# Side-chain changes in a nanobody against a plasmid stabilization system protein

The starting design is a nanobody that rests all three CDR loops against its target, a plasmid stabilization system protein.

Target sequence: MDRYTVNTPQTIFDQIKSIKNYIQDVLLSPDAALKTSQLLLEGIKSLQTFPERGFDADEKVGRQISKQYKTFGIVIANRKYLLFYNINTEDKIVNVTHLLPVKSDYAKLFL

Starting nanobody: DVQLVESGGGLVHPGGSLRLSCAASGRTSSISVMGWFRQAPGKDREFVAAISWRGGSAYYADSVQGRFTISRDNDKNSVYLQMNSLKPEDTAVYYCAADEYGSAPLTADEYEYWGRGTQVTVSS

Predicted complex (target, then binder):
Amino acid sequence: MDRYTVNTPQTIFDQIKSIKNYIQDVLLSPDAALKTSQLLLEGIKSLQTFPERGFDADEKVGRQISKQYKTFGIVIANRKYLLFYNINTEDKIVNVTHLLPVKSDYAKLFL
Amino acid sequence: DVQLVESGGGLVHPGGSLRLSCAASGRTSSISVMGWFRQAPGKDREFVAAISWRGGSAYYADSVQGRFTISRDNDKNSVYLQMNSLKPEDTAVYYCAADEYGSAPLTADEYEYWGRGTQVTVSS
Repeated sequence: MDRYTVNTPQTIFDQIKSIKNYIQDVLLSPDAALKTSQLLLEGIKSLQTFPERGFDADEKVGRQISKQYKTFGIVIANRKYLLFYNINTEDKIVNVTHLLPVKSDYAKLFL
Repeated sequence: DVQLVESGGGLVHPGGSLRLSCAASGRTSSISVMGWFRQAPGKDREFVAAISWRGGSAYYADSVQGRFTISRDNDKNSVYLQMNSLKPEDTAVYYCAADEYGSAPLTADEYEYWGRGTQVTVSS
């Protein structure tokens, strides 16, 4: 089975930390905060295997996200978050580009 | 929603071949991945193969790699499983599955839509 290297920008890890802190400190749910952050990291790692399974992110958001690459998406962390990425099949690299709540204003985020 | 109908199951001798078909209907534009799972008596459903809806890339369980080929026909909204060099351990009910989220394509629990299954029996 082929495995991909998953390149994840620091901004994505910073977002996961912010999500964890919000659930922990605002929603007062430390067990759920830990679980959610673990599921987000597991979702990213899952792209090592068969990342082509993702849906068409451009159709999801209603516009072309990248002029150079096809953008894929998957739903992770109990169907609460979207993870967008592109695939370099030749080099076996997945580039994570976005982590978004499922209920997001996609049109504003990609202007 | 999405409806899935499998066909092509049957009885074959070891070393034989079968071709399974899965026709999808309904809201098929939302599908990101389709796959085949199988369940032998007394066992859990196990992953067999999956195909990405976008681009047609295939992924196989180790136990069927090189013997089975998954393919699709976008015009017919159909997915096929060509099964060659069949063995008695391939005997199972084969299920077509589809999902729009792509969360865990190798895990049966993560697929939203399922067919009724078609029996494949490999016996002398």

Numbering is sequential along each chain rather than by an antibody scheme, and residues belong to the nanobody unless marked as the target's. A50, S52, Y59 and P105 gather around target F50, while V33 and CDR3 meet target R53. S32 lies against target F55, Y101 pairs its backbone with target V75, and R54 forms a salt bridge with target D56. All structures and shifts in binding are computed predictions, not measurements.

Each candidate modifies the running best, initially this design, and its changes carry forward only if it takes that place.

## S32->P, R54->N and L106->S

S32 touches target F55 and hydrogen-bonds to the target R53 backbone, R54 engages target D56, K70, T71 and F72, and L106 grazes target T49. The candidate underperforms in silico. P32 keeps only the ring contact, N54 merely brushes target K70, and S106 has no lasting partner. Lost polar bonds may contribute, though no single change can be blamed.

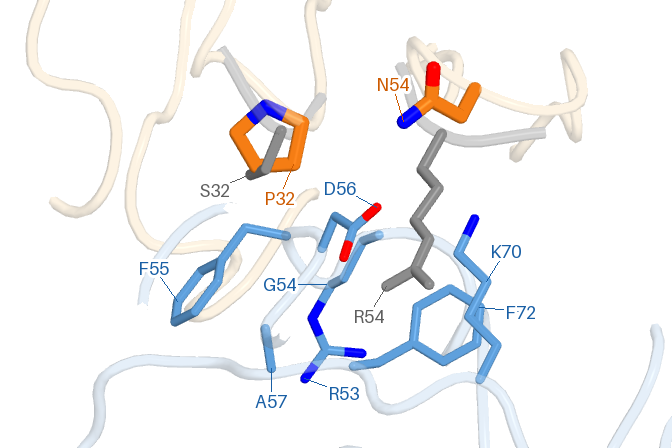
R54->N and S32->P near target R53, F55, D56 and K70, with old side chains gray, new ones orange and target residues blue. The close-ups each come from a single predicted structure, whose polar contacts are dashed; the description keeps to bonds found in a majority of the models.

## S52->V and Y59->L

S52 contacts target F50 and E52, and Y59 covers target M1, T49 and F50. The pair is predicted to impair binding. V52 keeps its partners, but L59 loses target T49, A50 leaves target F50, and the R54 salt bridge breaks. The branched side chains may unsettle CDR2.

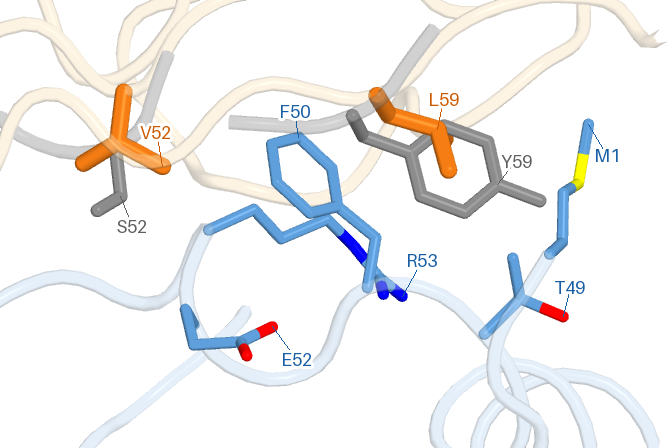
Y59->L and S52->V beside target M1, T49, F50 and E52.

## S32->G, I51->T and Y101->E

S32 meets target R53 and F55, I51 skims target F50, and Y101 lies against target V75 and R79. This candidate is expected to be a much weaker binder. It cannot be placed reliably, so its contacts are unknown. Exchanging an interface ring for a carboxylate is one plausible cause.

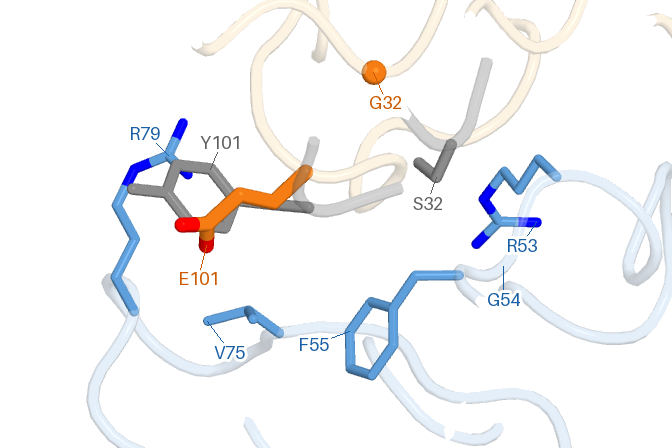
Y101->E and S32->G with target R53, F55, V75 and R79.

## R54->S, A58->T and P105->D

R54 bridges to target D56, A58 brushes target F50, and P105 rests on target F50 and R53. Predicted binding is about unchanged, and the changes are dropped. S54 loses the bridge, T58 stays marginal and D105 disengages, while Y101 gains target F55 and the A104 backbone bonds to target R53. Either these gains compensate or the lost contacts matter little.

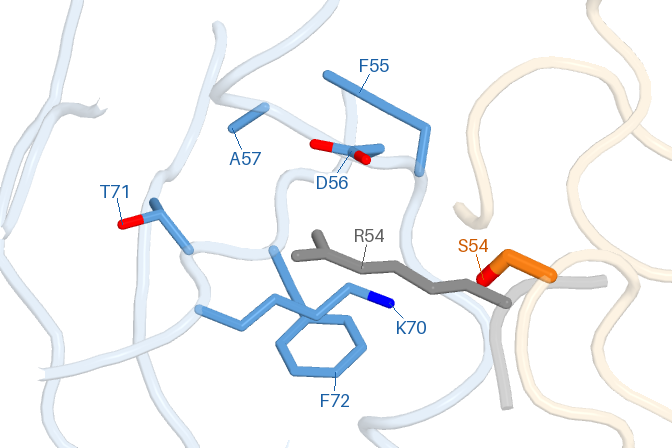
R54->S near target D56, K70, T71 and F72.

## V33->L, G102->P and E110->D

V33 touches target R53, the G102 backbone hydrogen-bonds to that arginine, and E110 grazes target R79. The candidate outperforms the starting design in silico and becomes the running best.

L33 now spans target F50 and R53. P102 nestles against target R53 and F55 and pairs its backbone with target V75, while D110 remains peripheral. R54 and E100 gain salt bridges to target E59 and K60, respectively, although S32 loses its hydrogen bond and S52 loosens. Fuller nonpolar packing and a proline-stiffened CDR3 are likely contributors.

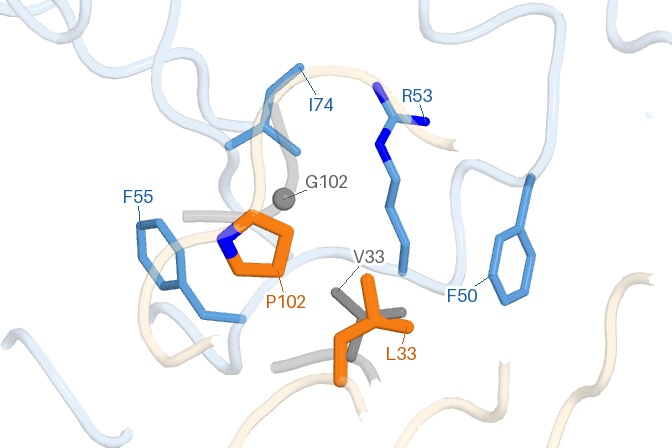
G102->P and V33->L against target F50, R53 and F55.

## S52->K and P102->D

S52 only skims target F50 and E52, whereas P102 engages target R53, F55 and V75. These changes are predicted to impair binding severely. No dependable pose emerges. Although both new charges have opposite charges nearby, burying them beside aromatic rings may cost more than pairing returns.

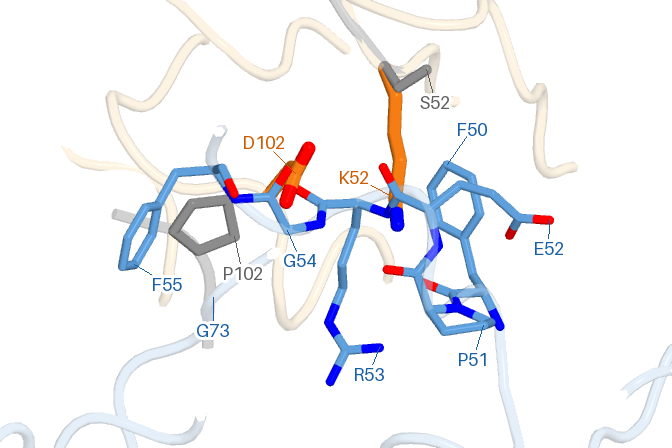
P102->D and S52->K, laid onto the earlier design's pose, near target F50, E52, R53 and F55.

## P102->G, A104->P and T107->D

P102 sits against target R53 and F55, A104 grazes target R53, and T107 has no stable partner. The result is expected to be a weaker binder. G102 returns to its backbone bond with target R53, P104 touches that residue, and D107 stays free. Y101 loses target F55 and K60. The reversal suggests that proline is useful at 102 and that one at 104 cannot substitute.

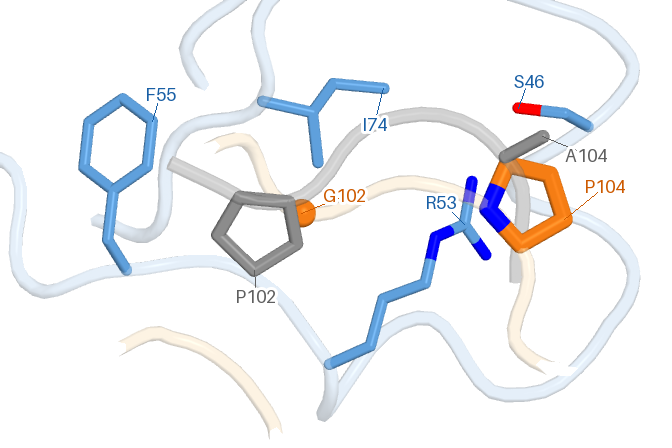
P102->G and A104->P near target S46, R53, F55 and I74.

## L33->W, E100->W and P105->D

L33 contacts target F50 and R53, E100 pairs with target K60, and P105 meets target T49 and R53. The candidate underperforms heavily in silico. Its placement is too uncertain to assign contacts. Tryptophan may overfill the space at 33, but the other changes could share responsibility.

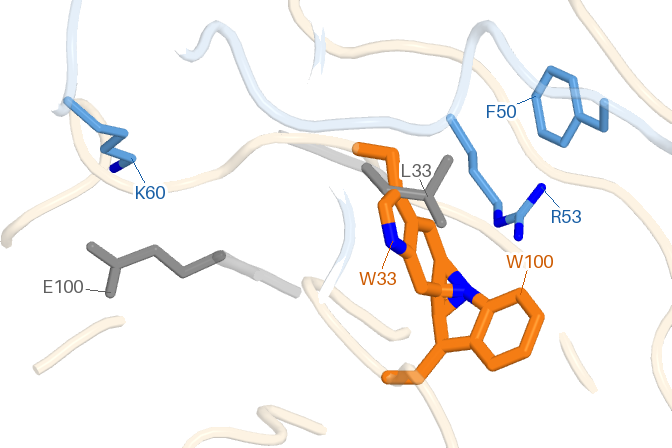
E100->W and L33->W, overlaid on the earlier design's pose, with target F50, R53 and K60.

## A58->K, Y59->N and P105->V

A58 skims target F50, Y59 covers target T49 and F50, and P105 touches target T49 and R53. The candidate performs comparably in silico and is set aside. K58 stays marginal, N59 retains target F50, and V105 loses contact. A backbone bond from A104 to target R53 and a salt bridge from D110 to target R79 may offset the losses.

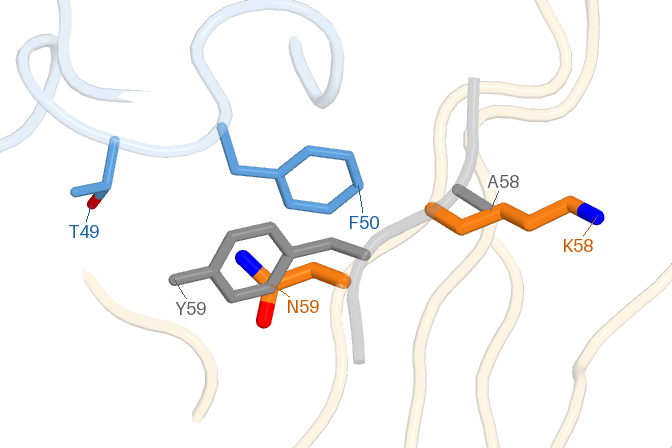
Y59->N and A58->K beside target T49 and F50.

## A50->D, Y59->L and Y101->N

A50 and Y59 both meet target F50, while Y101 contacts target F55, K60 and V75. A far weaker binder is expected. The model finds no convincing arrangement. A charge beside one target phenylalanine and a missing ring beside the other probably undermine both nonpolar patches.

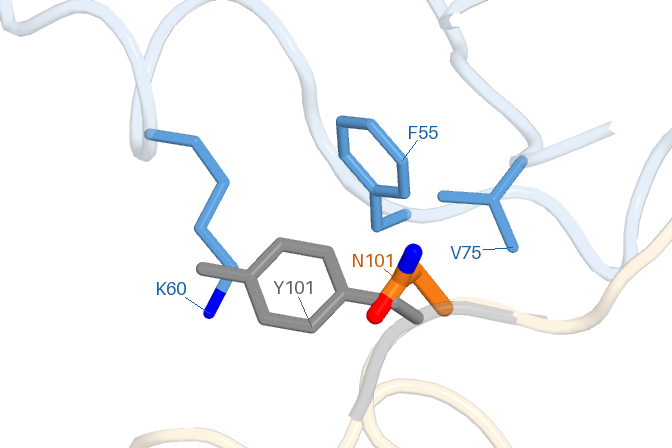
Y101->N, placed on the earlier design's pose, with target F55, K60 and V75.

## S29->F, S32->A and P105->Y

S29 has no lasting contact, S32 touches target F55, and P105 lies against target T49 and R53. The combination is predicted to improve binding and becomes the running best.

F29 remains unengaged, A32 keeps target F55, and Y105 hydrogen-bonds to E42 on a target helix. S103 lets go of target V75. Tyrosine's reach may help, as may alanine's nonpolar methyl beside a ring, but their effects cannot be separated.

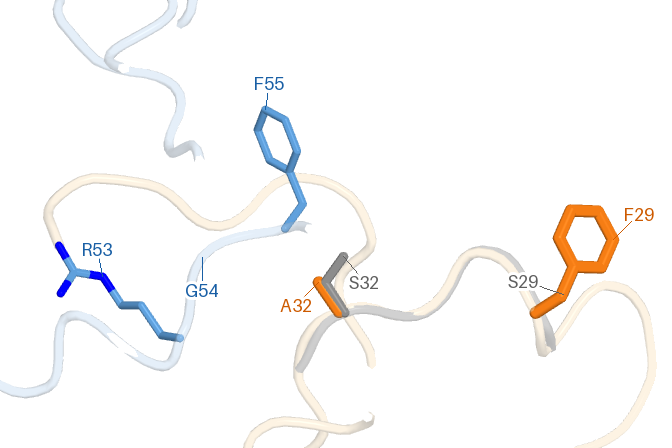
S32->A and S29->F with target R53, G54 and F55.

## A32->R, L33->Y and A104->P

A32 meets target F55, L33 spans target F50 and R53, and A104 lightly borders target G43, S46, R53 and I74 through I76. The candidate underperforms by a wide margin in silico. No trustworthy complex results. Larger residues at 32 and 33 plausibly crowd the interface, with R32 also bringing positive charge near target R53.

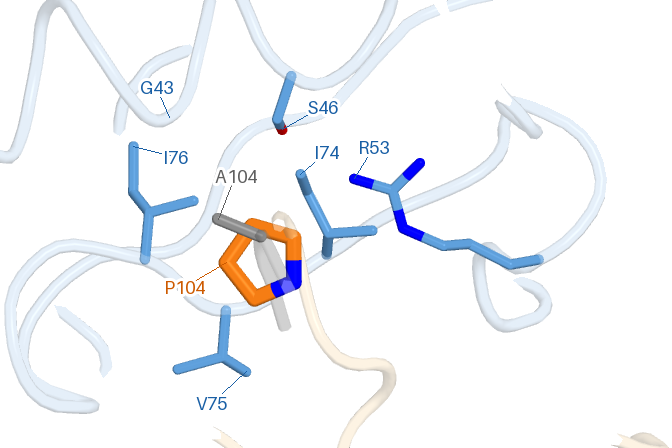
A104->P among target G43, S46, R53 and V75.

## S30->Y, Y105->W and L106->F

S30 grazes target K60, Y105 bonds to target E42, and L106 touches target F50. These changes are predicted to impair binding. Y30 stays marginal, and W105 touches target E42 without the hydrogen bond. F106 reaches target F50 and R53, while A50 loses target F50. The extra bulk may displace better-fitting contacts.

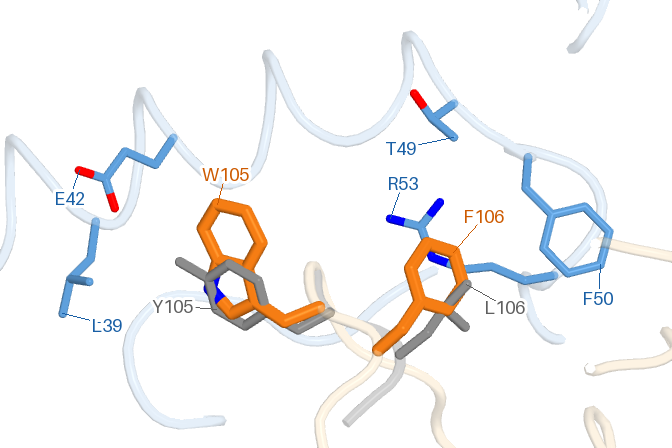
L106->F and Y105->W near target E42, F50 and R53.

## E100->K and Y111->F

E100 forms a salt bridge with target K60, and Y111 has no persistent target partner. The candidate is expected to be a stronger binder and takes over as the running best. K100 gives up the bridge and only brushes target F55, F111 stays unengaged, and L106 leaves target F50. The contacts do not explain the gain.

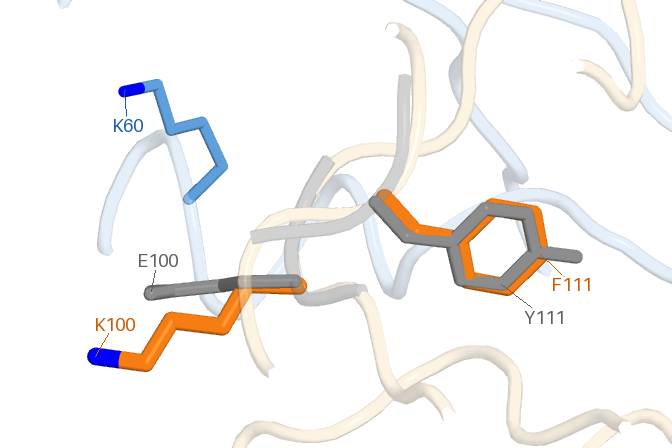
E100->K and Y111->F with target K60.

## Y59->N, A104->D and Y105->H

Y59 covers target M1, T49 and F50, A104 loosely borders target G43 and I76 among others, and Y105 bonds to target E42. Predicted binding holds level, so the running best stands. N59 keeps only target F50, and H105 disengages. D104 settles against target G43 and I76 and pairs its backbone with target V75, while D110 bridges to target R79, possibly balancing the losses.

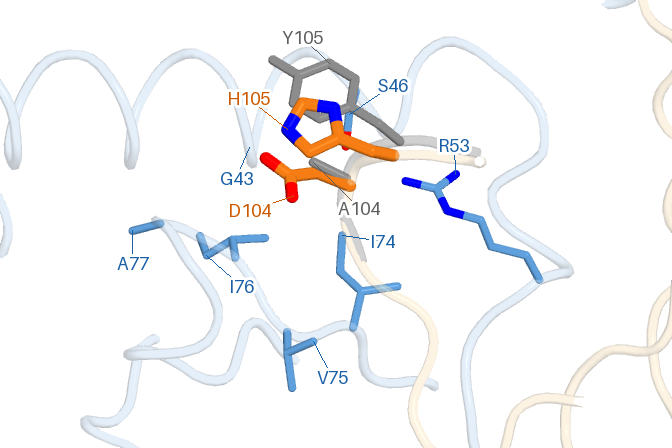
A104->D and Y105->H near target G43, V75 and I76.

## S30->R, Y101->F and A104->T

S30 skims target E59, Y101 contacts target F55, K60 and R79, and A104 makes only glancing contacts. The candidate roughly matches the running best in silico and is not retained. R30 gains a salt bridge to target E59, and T104 touches target E42 and G43. F101 preserves tyrosine's contacts, including a backbone bond to target R79, suggesting that the hydroxyl is dispensable.

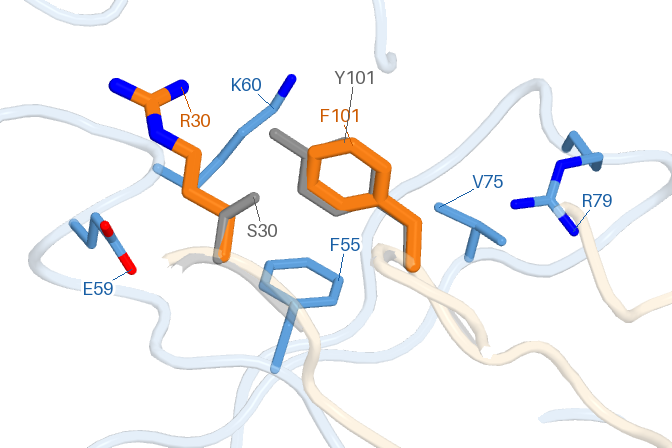
Y101->F and S30->R with target F55, E59, K60 and R79.

## F29->W, L33->I and Y105->R

F29 grazes target E59, L33 meets target F50 and R53, and Y105 bonds to target E42. A similarly strong binder is expected, and nothing carries forward. W29 remains peripheral, R105 finds no stable partner, and I33 keeps only target R53. L106 regains target F50, perhaps covering for isoleucine.

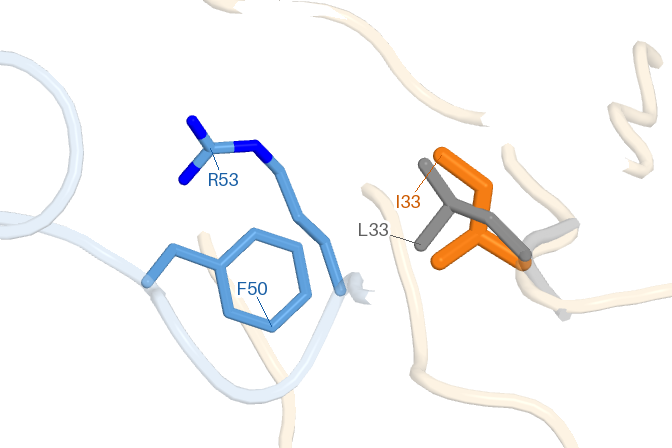
L33->I beside target F50 and R53.

## A58->V, Y59->G and K100->W

A58 brushes target F50, Y59 covers target M1, T49 and F50, and K100 skims target F55. The changes are predicted to impair binding greatly. V58 and W100 remain marginal, and G59 scarcely reaches target M1 and F50. F47 gains target M1, and W53 meets target G54 and F55 as A32 loses the latter. Removing the side chain at 59 may let the interface shift.

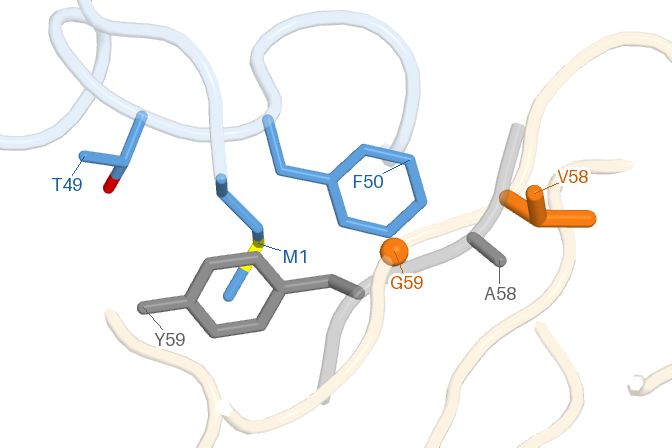
Y59->G and A58->V near target M1, T49 and F50.

## S30->T and L33->A

S30 grazes target E59, and L33 lies across target F50 and R53. The candidate underperforms in silico. T30 loses touch, and A33 retains only slight contact with target R53, although L106 regains target F50. Alanine is probably too short to fill the space.

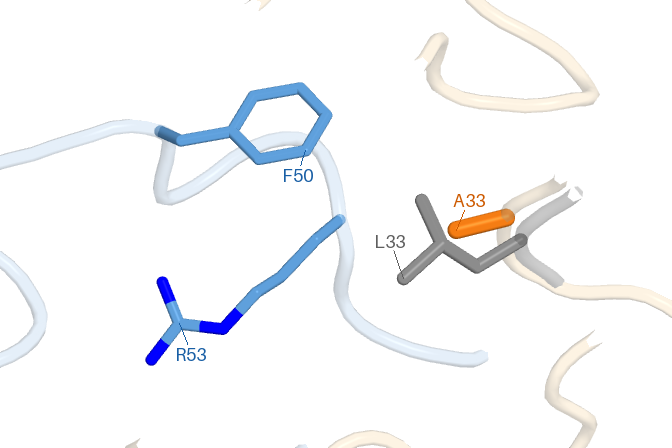
L33->A with target F50 and R53.

## The accumulated changes and what the target favors

The overall best design carries S29->F, S32->A, V33->L, E100->K, G102->P, P105->Y, E110->D and Y111->F. It is expected to be a much stronger binder than the start, and its interface is modelled with confidence.

Final nanobody: DVQLVESGGGLVHPGGSLRLSCAASGRTFSIALMGWFRQAPGKDREFVAAISWRGGSAYYADSVQGRFTISRDNDKNSVYLQMNSLKPEDTAVYYCAADKYPSAYLTADDFEYWGRGTQVTVSS

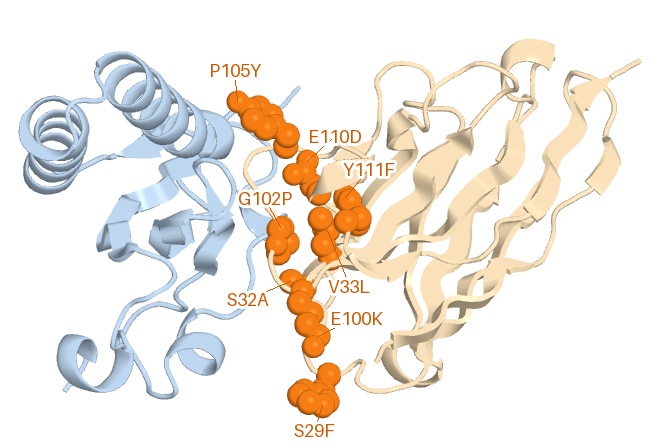
The whole final complex, with the target pale blue, the nanobody pale orange and changed side chains as orange spheres.

The predictions favor close, largely nonpolar packing around target F50, R53 and F55. That means a medium aliphatic residue at 33, leucine or isoleucine, with an aromatic ring at 101 and proline at 102, whose backbone pairs with target V75. Small residues suit 32 and 50, and position 59 needs enough side chain to reach target F50, as tyrosine and asparagine do. Tyrosine at 105 offers a hydrogen bond to target E42, though several replacements are tolerated. K100 and F111 are favored as a pair for unclear reasons.

The same predictions disfavor alanine or large rings at 33, glycine at 59, and charges at 32, 50, 52, 101 or 102, although each warning comes from combined changes. Peripheral salt bridges come and go without a consistent predicted benefit, so the central fit deserves priority.